Side-chain replacements in a minibinder against glutamyl-tRNA amidotransferase

The target was a Succinivibrionaceae protein annotated as glutamyl-tRNA amidotransferase, or possibly one domain of it. Its site consisted mostly of helices, along with a short stretch of loop.

Target sequence: MSLREDLNVRIKESMLAKNKERTSALRLLLSEIKKVEVDQRITLDDSQIIAIVTKMVKQREESAAQYEAAGREELAQGEKFEISVLQEFLPAQMSEAEVDELIAKALSETGASGMKDMSKVMSFVKPLATGRTDMGSLSKKIKDALNK

The binder had 76 residues and faced the site with two helices joined by a loop.

Starting sequence: SNLSRAEKLAILNGILKILYLELIAVQSKIEKLAEQIAAPPIGSEADKRLQREYNSLKRERQAIFEKMDVVYEMMQ

Folding the sequences together gives this model.
């Protein structure tokens, strides 16, 4: 079952259960998916949906931190609730050890030796790591490894 | 009316598409406003204006959710 099909099922289940807060959060995810599909005139696959969810989680983490710093705790809790719902659509997160193992495997499999090979290494890791770790942190670790 | 079930569902799906476009527009305004909501001093006139606008947008969003509930019920 695709993530889009799963999302539609979860919206219906949540609506029938009269779980208004969960239904709203799920509908916000579907609305963001539809926004991208309309703007780009495409139908998103699962990897693209995971990228949207990852972005939405990061945005809400930043908003929650801003609300907390401003003393607006109720707004921060609303963001955290939405994060918990969105995280249901992400694959299992990679540990630091799993990230390091993936980088080592990517360097070995691509034969990478320097920054000229950065795009080869990124092409190897992106399908395996997207939605499972912070891609900025991963990129930095790869750059650091290639510069040694 | 004499609409088939397939025709009724097509109309209802069209209405849902419109409601999701409205939701996208309202949510975009809410997110832009949220970027500003911490900037003014609490209780200032700027803070009060931002809070009124935020609450108004939240009410618009809630109305859209309620319309979606009705459409989903009609599709059953």

All structures, and all judgments of whether a replacement strengthened, weakened or preserved binding, came from computation rather than measurement. Each mutant was made from the best design so far, called the template, and compared with it.

From what the model said, Asp47→Tyr likely diminished binding. In the binder's second helix, Asp47 had formed a salt bridge with target Arg72, whereas the neutral, bulkier tyrosine offered a hydrogen bond. Binder Leu23 and Ile37 also lost their packing against target Leu28 and Tyr67, respectively, so the cost may have extended beyond the missing charge. The template was kept.

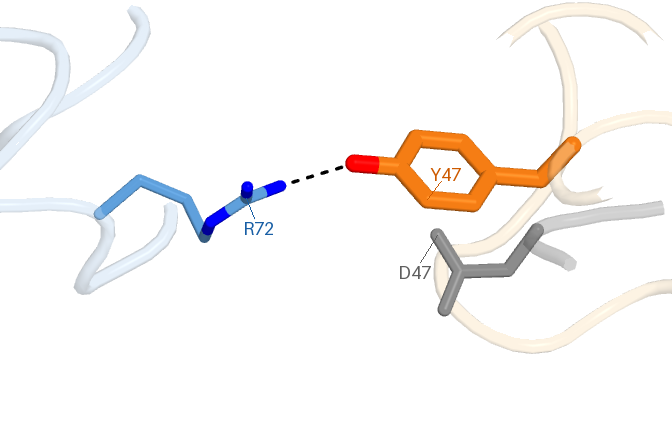
Asp47→Tyr beside target Arg72, with the old side chain in gray, the new one in orange and the target in blue. Only one of the repeated predictions is pictured each time, with dashes for its possible hydrogen bonds; the text follows the consensus of the predictions, so the two can differ.

Introducing Ile42→Val into the binder kept its predicted affinity about the same. The isoleucine, in the binder's loop, had rested against target Arg72, while valine, one carbon smaller, only grazed Arg72 and Ala70. Binder Tyr72 meanwhile traded target Arg27 for Lys12. Looser packing at the loop seemed tolerable, but the replacement was not adopted.

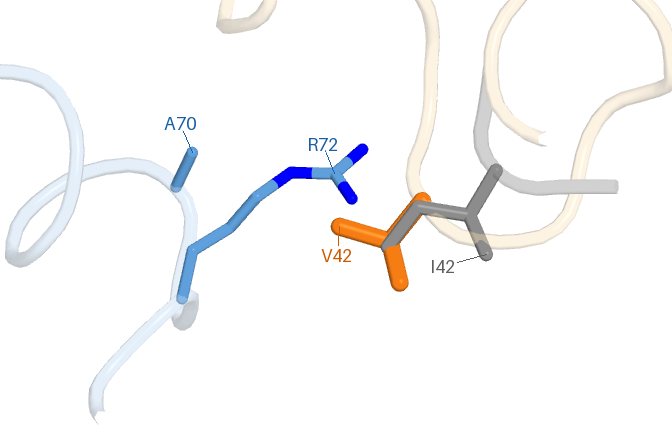
Ile42→Val near target Ala70 and Arg72.

Upon Asp69→Tyr, the complex was predicted to form far less readily. Asp69, in the binder's second helix, had made a salt bridge with target Arg27. The mutant could not be placed reliably on the target, so its contacts were unknown, but exchanging a small charged partner for a large ring plausibly disrupted this patch. Asp69 stayed.

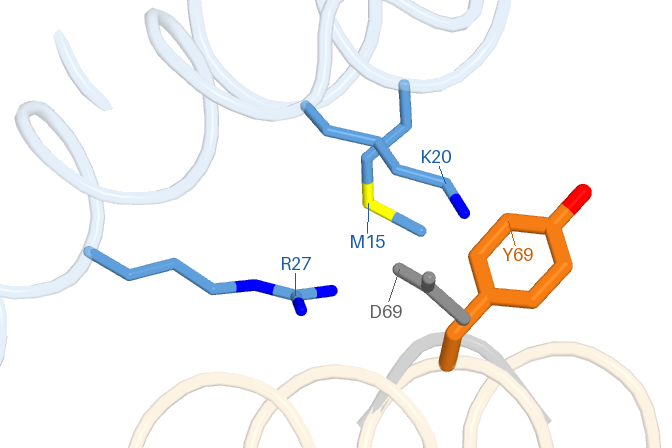
Asp69→Tyr with target Met15, Lys20 and Arg27.

According to the model, Glu31→Asp likely diminished binding sharply. Glu31 had reached from the binder's first helix to form a salt bridge with target Arg60, and the mutant gave no trustworthy bound arrangement. Aspartate keeps the charge but is shorter and less comfortable in a helix, either of which could have mattered. The template was unchanged.

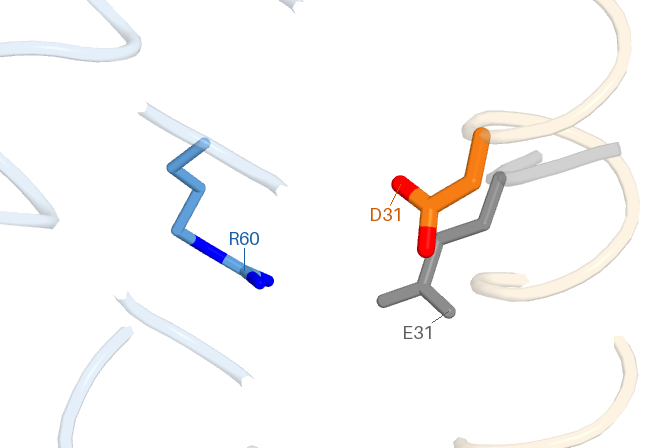
Glu31→Asp with target Arg60.

Introducing Glu35→His raised the binder's predicted affinity. Neither side chain at this first-helix position touched the target consistently, so direct contacts did not explain the gain. This mutant became the template.

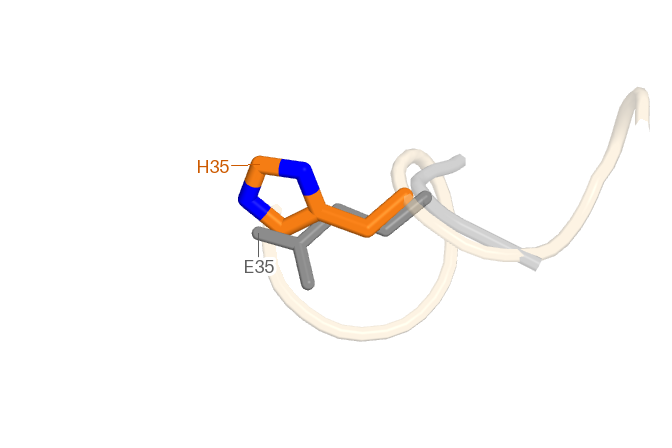
Glu35→His, with no target residue close enough to be drawn.

Upon Leu23→Lys + Pro40→Lys, the modelled complex formed less readily. In the first helix, Leu23 had lain against target Leu28 and Ser31; lysine instead hydrogen-bonded to Ser31 and paired with target Glu32. In the loop, Lys40 made a backbone hydrogen bond to target Arg72, which proline had only brushed. The binder shifted, and its Tyr20, Ile24 and Ile37 lost packing against target Leu30, Ser31 and Tyr67, respectively. The new polar bonds apparently did not repay that loss, although neither replacement could be blamed alone. Both were dropped.

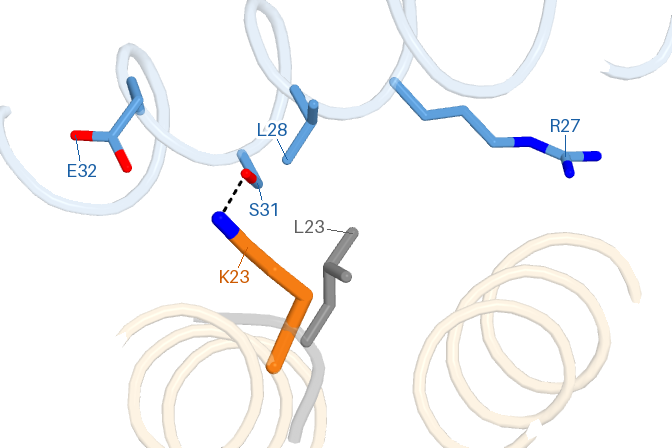
Leu23→Lys among target Arg27, Leu28, Ser31 and Glu32.

The model indicated that Glu31→Arg likely enhanced binding. In this template, Glu31 made only glancing contact with target Arg60. Arginine lay against Arg60 despite their like charges, hydrogen-bonded to target Ser63 and formed a salt bridge with target Glu79. Its long side chain probably reached enough partners to outweigh the repulsion, which would also fit the poor showing of the short aspartate. Binder Leu23 gained packing against target Arg27, and binder Ala34 a backbone hydrogen bond to target Tyr67. Arg31 joined His35 in the template.

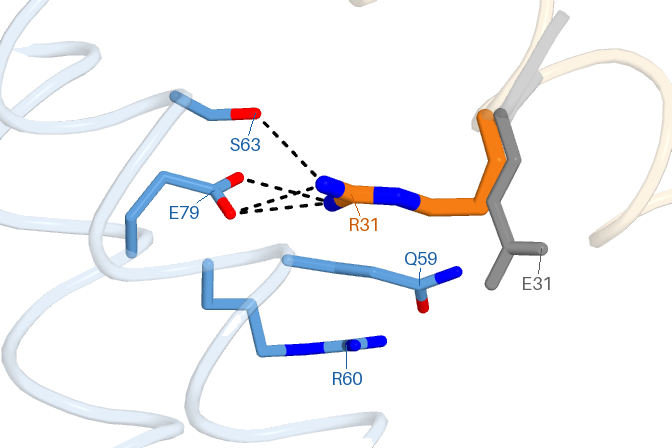
Glu31→Arg among target Gln59, Arg60, Ser63 and Glu79.

Introducing Ile42→Glu greatly lowered the expected affinity. An acid beside target Arg72 might look attractive, yet glutamate merely leaned on it, as isoleucine had, without forming a salt bridge. Farther away, binder Arg31 left target Arg60, Ser63 and Glu79 and paired with target Glu32. That rearrangement may have carried the penalty, a reminder to look beyond the replaced residue. Ile42 was retained.

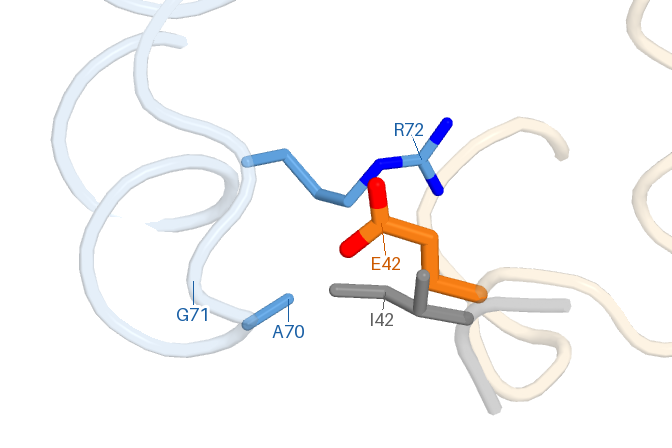
Ile42→Glu beside target Ala70, Gly71 and Arg72.

Upon Ile24→Ala + Pro40→Val, the complex was computed to form more readily. Alanine preserved the first helix's packing against target Ser31 and Lys35, and valine preserved the backbone hydrogen bond to target Arg72 that Pro40 made in this template. Elsewhere, binder Leu21 settled against target Lys35 and Val38, and binder Ala34 against target Leu75, while some contacts with target Tyr67 and Leu28 disappeared. The smaller alanine may have let the helix sit closer, but the two replacements were not tested separately. Both entered the template.

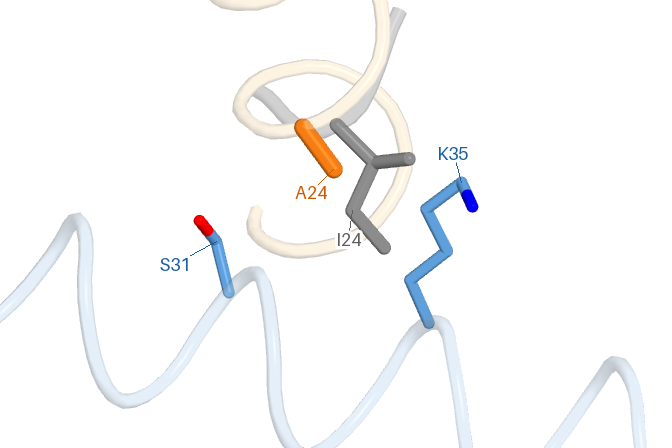
Ile24→Ala beside target Ser31 and Lys35.

From what the model said, Arg31→Ile + Asp69→Lys likely diminished binding severely. Isoleucine gave up the contacts with target Arg60, Ser63 and Glu79 and only skimmed target Tyr67. Lysine lost the salt bridge to target Arg27 and scarcely met that residue or Met15. Binder His35 also lost contacts it had by then acquired with target Ser63 and Gln66. With charge pairs removed from two separate patches, either replacement could have done much of the harm, and neither was kept.

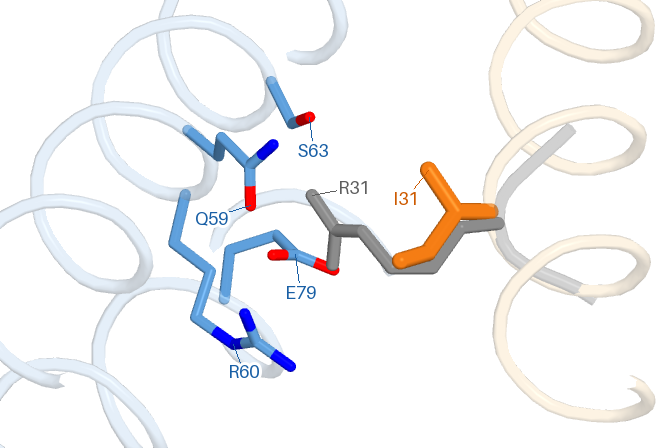
Arg31→Ile with target Gln59, Arg60, Ser63 and Glu79.

Introducing Asp47→Leu left the predicted affinity essentially unchanged. The salt bridge with target Arg72 gave way to a faint contact, and some packing around target Gly71, Arg72 and Leu75 was lost, while binder Leu21 gained target Lys34. The bridge thus seemed dispensable in this template, suggesting that the earlier tyrosine had suffered from its bulk or its different background. Asp47 remained.

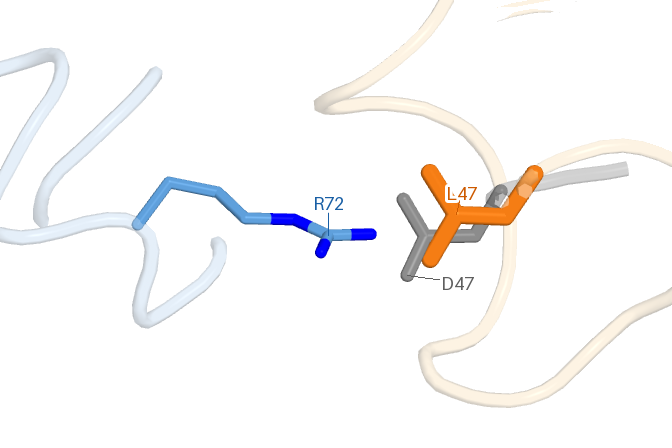
Asp47→Leu beside target Arg72.

Upon His35→Lys + Glu60→Gln, the modelled complex formed about as readily. His35 had hydrogen-bonded to target Ser63 and Gln66 and nestled against Ser63 and Tyr67, whereas lysine touched them only lightly. Binder position 60, in the second helix, had no lasting target contact in either form. The histidine's particular bonds appeared less important than they looked, and its earlier benefit may have come partly from removing glutamate. The template stood.

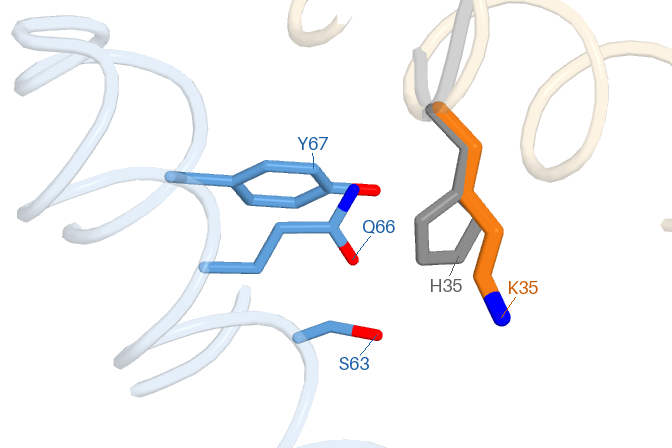
His35→Lys near target Ser63, Gln66 and Tyr67.

By the model's account, Gln51→Lys + Met68→Leu likely had no real effect on binding. Both positions lay in the second helix. Gln51 had hardly reached target Arg72, and lysine brought a like charge near it. Leucine took over methionine's packing against target Arg27, as a similarly sized hydrophobic residue often can, although binder Tyr72 lost its own contact with that arginine. The pair was not carried forward.

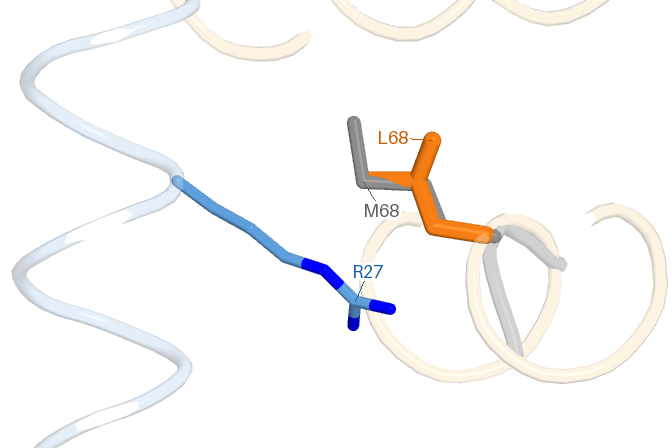
Met68→Leu beside target Arg27.

Introducing Phe65→Met roughly maintained the computed affinity. From the second helix, both residues pressed against target Ser24 and Arg27 and made a backbone hydrogen bond to Arg27. A flexible hydrophobic side chain apparently served as well as an aromatic ring here. The template kept Phe65.

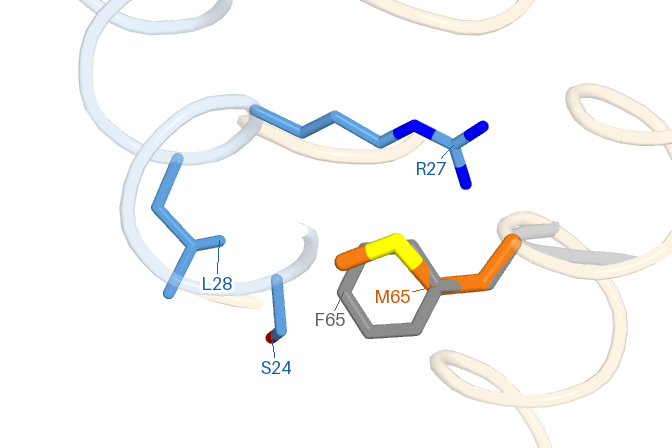
Phe65→Met near target Ser24, Arg27 and Leu28.

Upon Tyr20→Phe, the complex was expected to form about as readily. Either ring, projecting from the first helix, lay across target Arg27, Leu30, Ser31 and Lys34. Arginine and lysine have long carbon stems that can support such packing, and the ring seemed to matter more than its hydroxyl. Tyr20 was left in place.

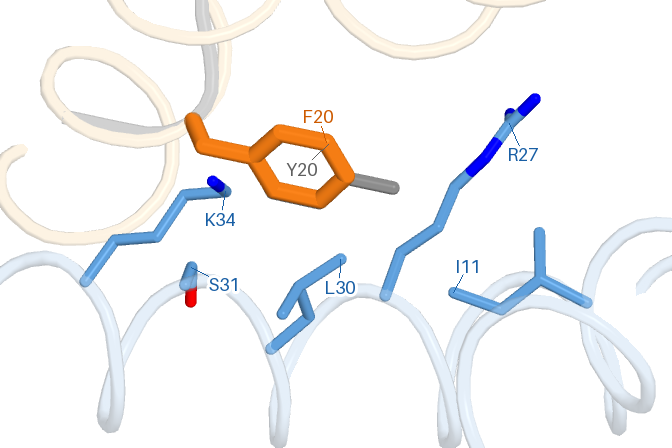
Tyr20→Phe among target Ile11, Arg27, Leu30, Ser31 and Lys34.

The model suggested that His35→Lys + Ile42→Pro likely made little difference to binding. Of the histidine's contacts, lysine retained just the hydrogen bond to target Ser63. Proline still rested on target Arg72 but no longer on Gly71. Together with the valine and glutamate mutants, this implied that binder position 42 accepted various nonpolar shapes more easily than a negative charge. Neither replacement was adopted.

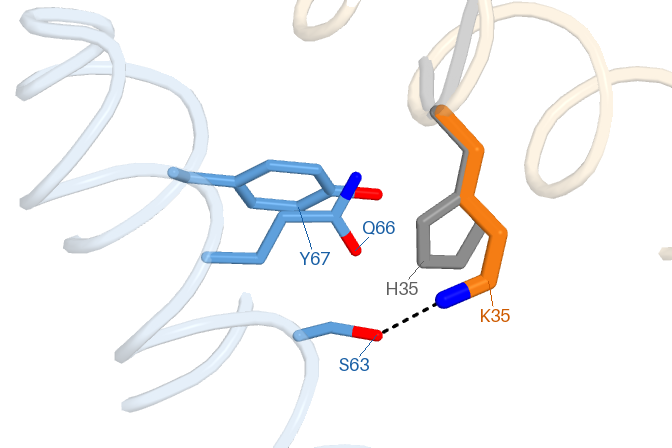
His35→Lys with target Ser63, Gln66 and Tyr67.

Introducing Lys17→Asp kept the predicted affinity at about its previous level. The lysine, in the first helix, had only grazed target Val38, while aspartate formed a salt bridge with target Lys34. Charge pairs at the edge of an interface often gain little over contact with water, which may have been the case here. The template did not change.

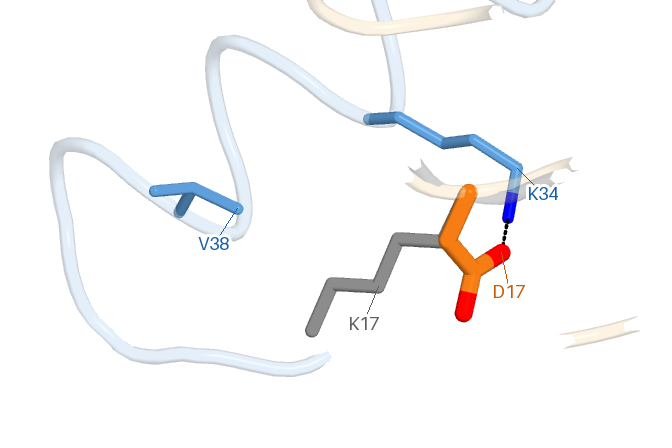
Lys17→Asp near target Lys34 and Val38.

Upon Phe65→His + Asp69→Leu, the complex was predicted to form less readily. Histidine left the phenylalanine's place at target Ser24 and Arg27 for Leu28 and Ser31, hydrogen-bonding to the latter. Leucine lay against target Arg27, Leu30 and Ser31 but could not supply the salt bridge. Binder Ala24 lost its packing, and binder Tyr72 parted from target Ile11. Loss of the bridge would fit the other mutants at position 69, although the histidine may have contributed. Both replacements were discarded.

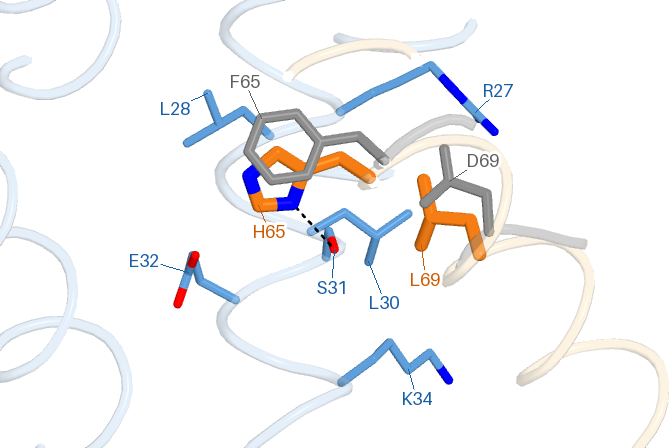
Phe65→His + Asp69→Leu, with the old binder laid onto the new pose, near target Arg27, Leu28, Leu30 and Ser31.

From what the model said, Gln27→Asn likely had no appreciable effect on binding. Both amide side chains reached from the first helix to target Leu28, so the shorter one apparently sufficed. Gln27 stayed.

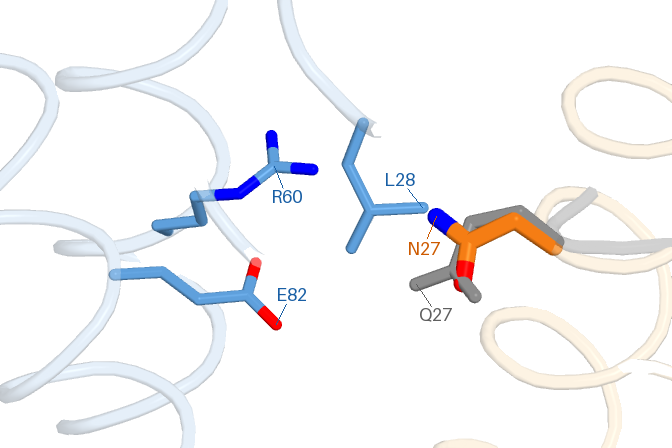
Gln27→Asn near target Leu28, Arg60 and Glu82.

The best design overall therefore carried Ile24→Ala + Glu31→Arg + Glu35→His + Pro40→Val. Its predicted binding was far better than that of the start, and its interface was modelled with confidence.

Final sequence: SNLSRAEKLAILNGILKILYLELAAVQSKIRKLAHQIAAVPIGSEADKRLQREYNSLKRERQAIFEKMDVVYEMMQ

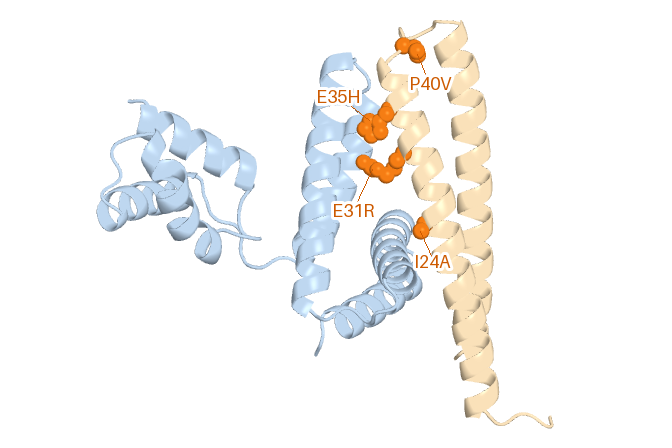
The final complex, with the target in pale blue, the binder in pale orange and the side chains that differ from the start as orange spheres.

Taken together, the predictions favored a binder that surrounded target Arg27 with packing from positions 20, 23, 65, 68 and 72 and met its charge with Asp69. Phenylalanine at 20, methionine at 65 and leucine at 68 were tolerated. Along the first helix, they favored Leu21 and a small Ala24 near target Lys35, with the caveat that alanine was tested only alongside Val40. They also favored a long arginine at 31, reaching target Ser63 and Glu79, and histidine or lysine over glutamate at 35. Around target Arg72, the preferred design used backbone hydrogen bonds from binder positions 37 and 40 and a nonpolar residue at 42, while the salt bridge from 47 appeared optional.

The changes to avoid in the binder, on these predictions, were removing Asp69, shortening position 31 to aspartate, and placing glutamate at 42 or tyrosine at 47. Trading hydrophobic packing at 23 or 65 for polar bonds also looked unfavorable, although that evidence came only from paired replacements.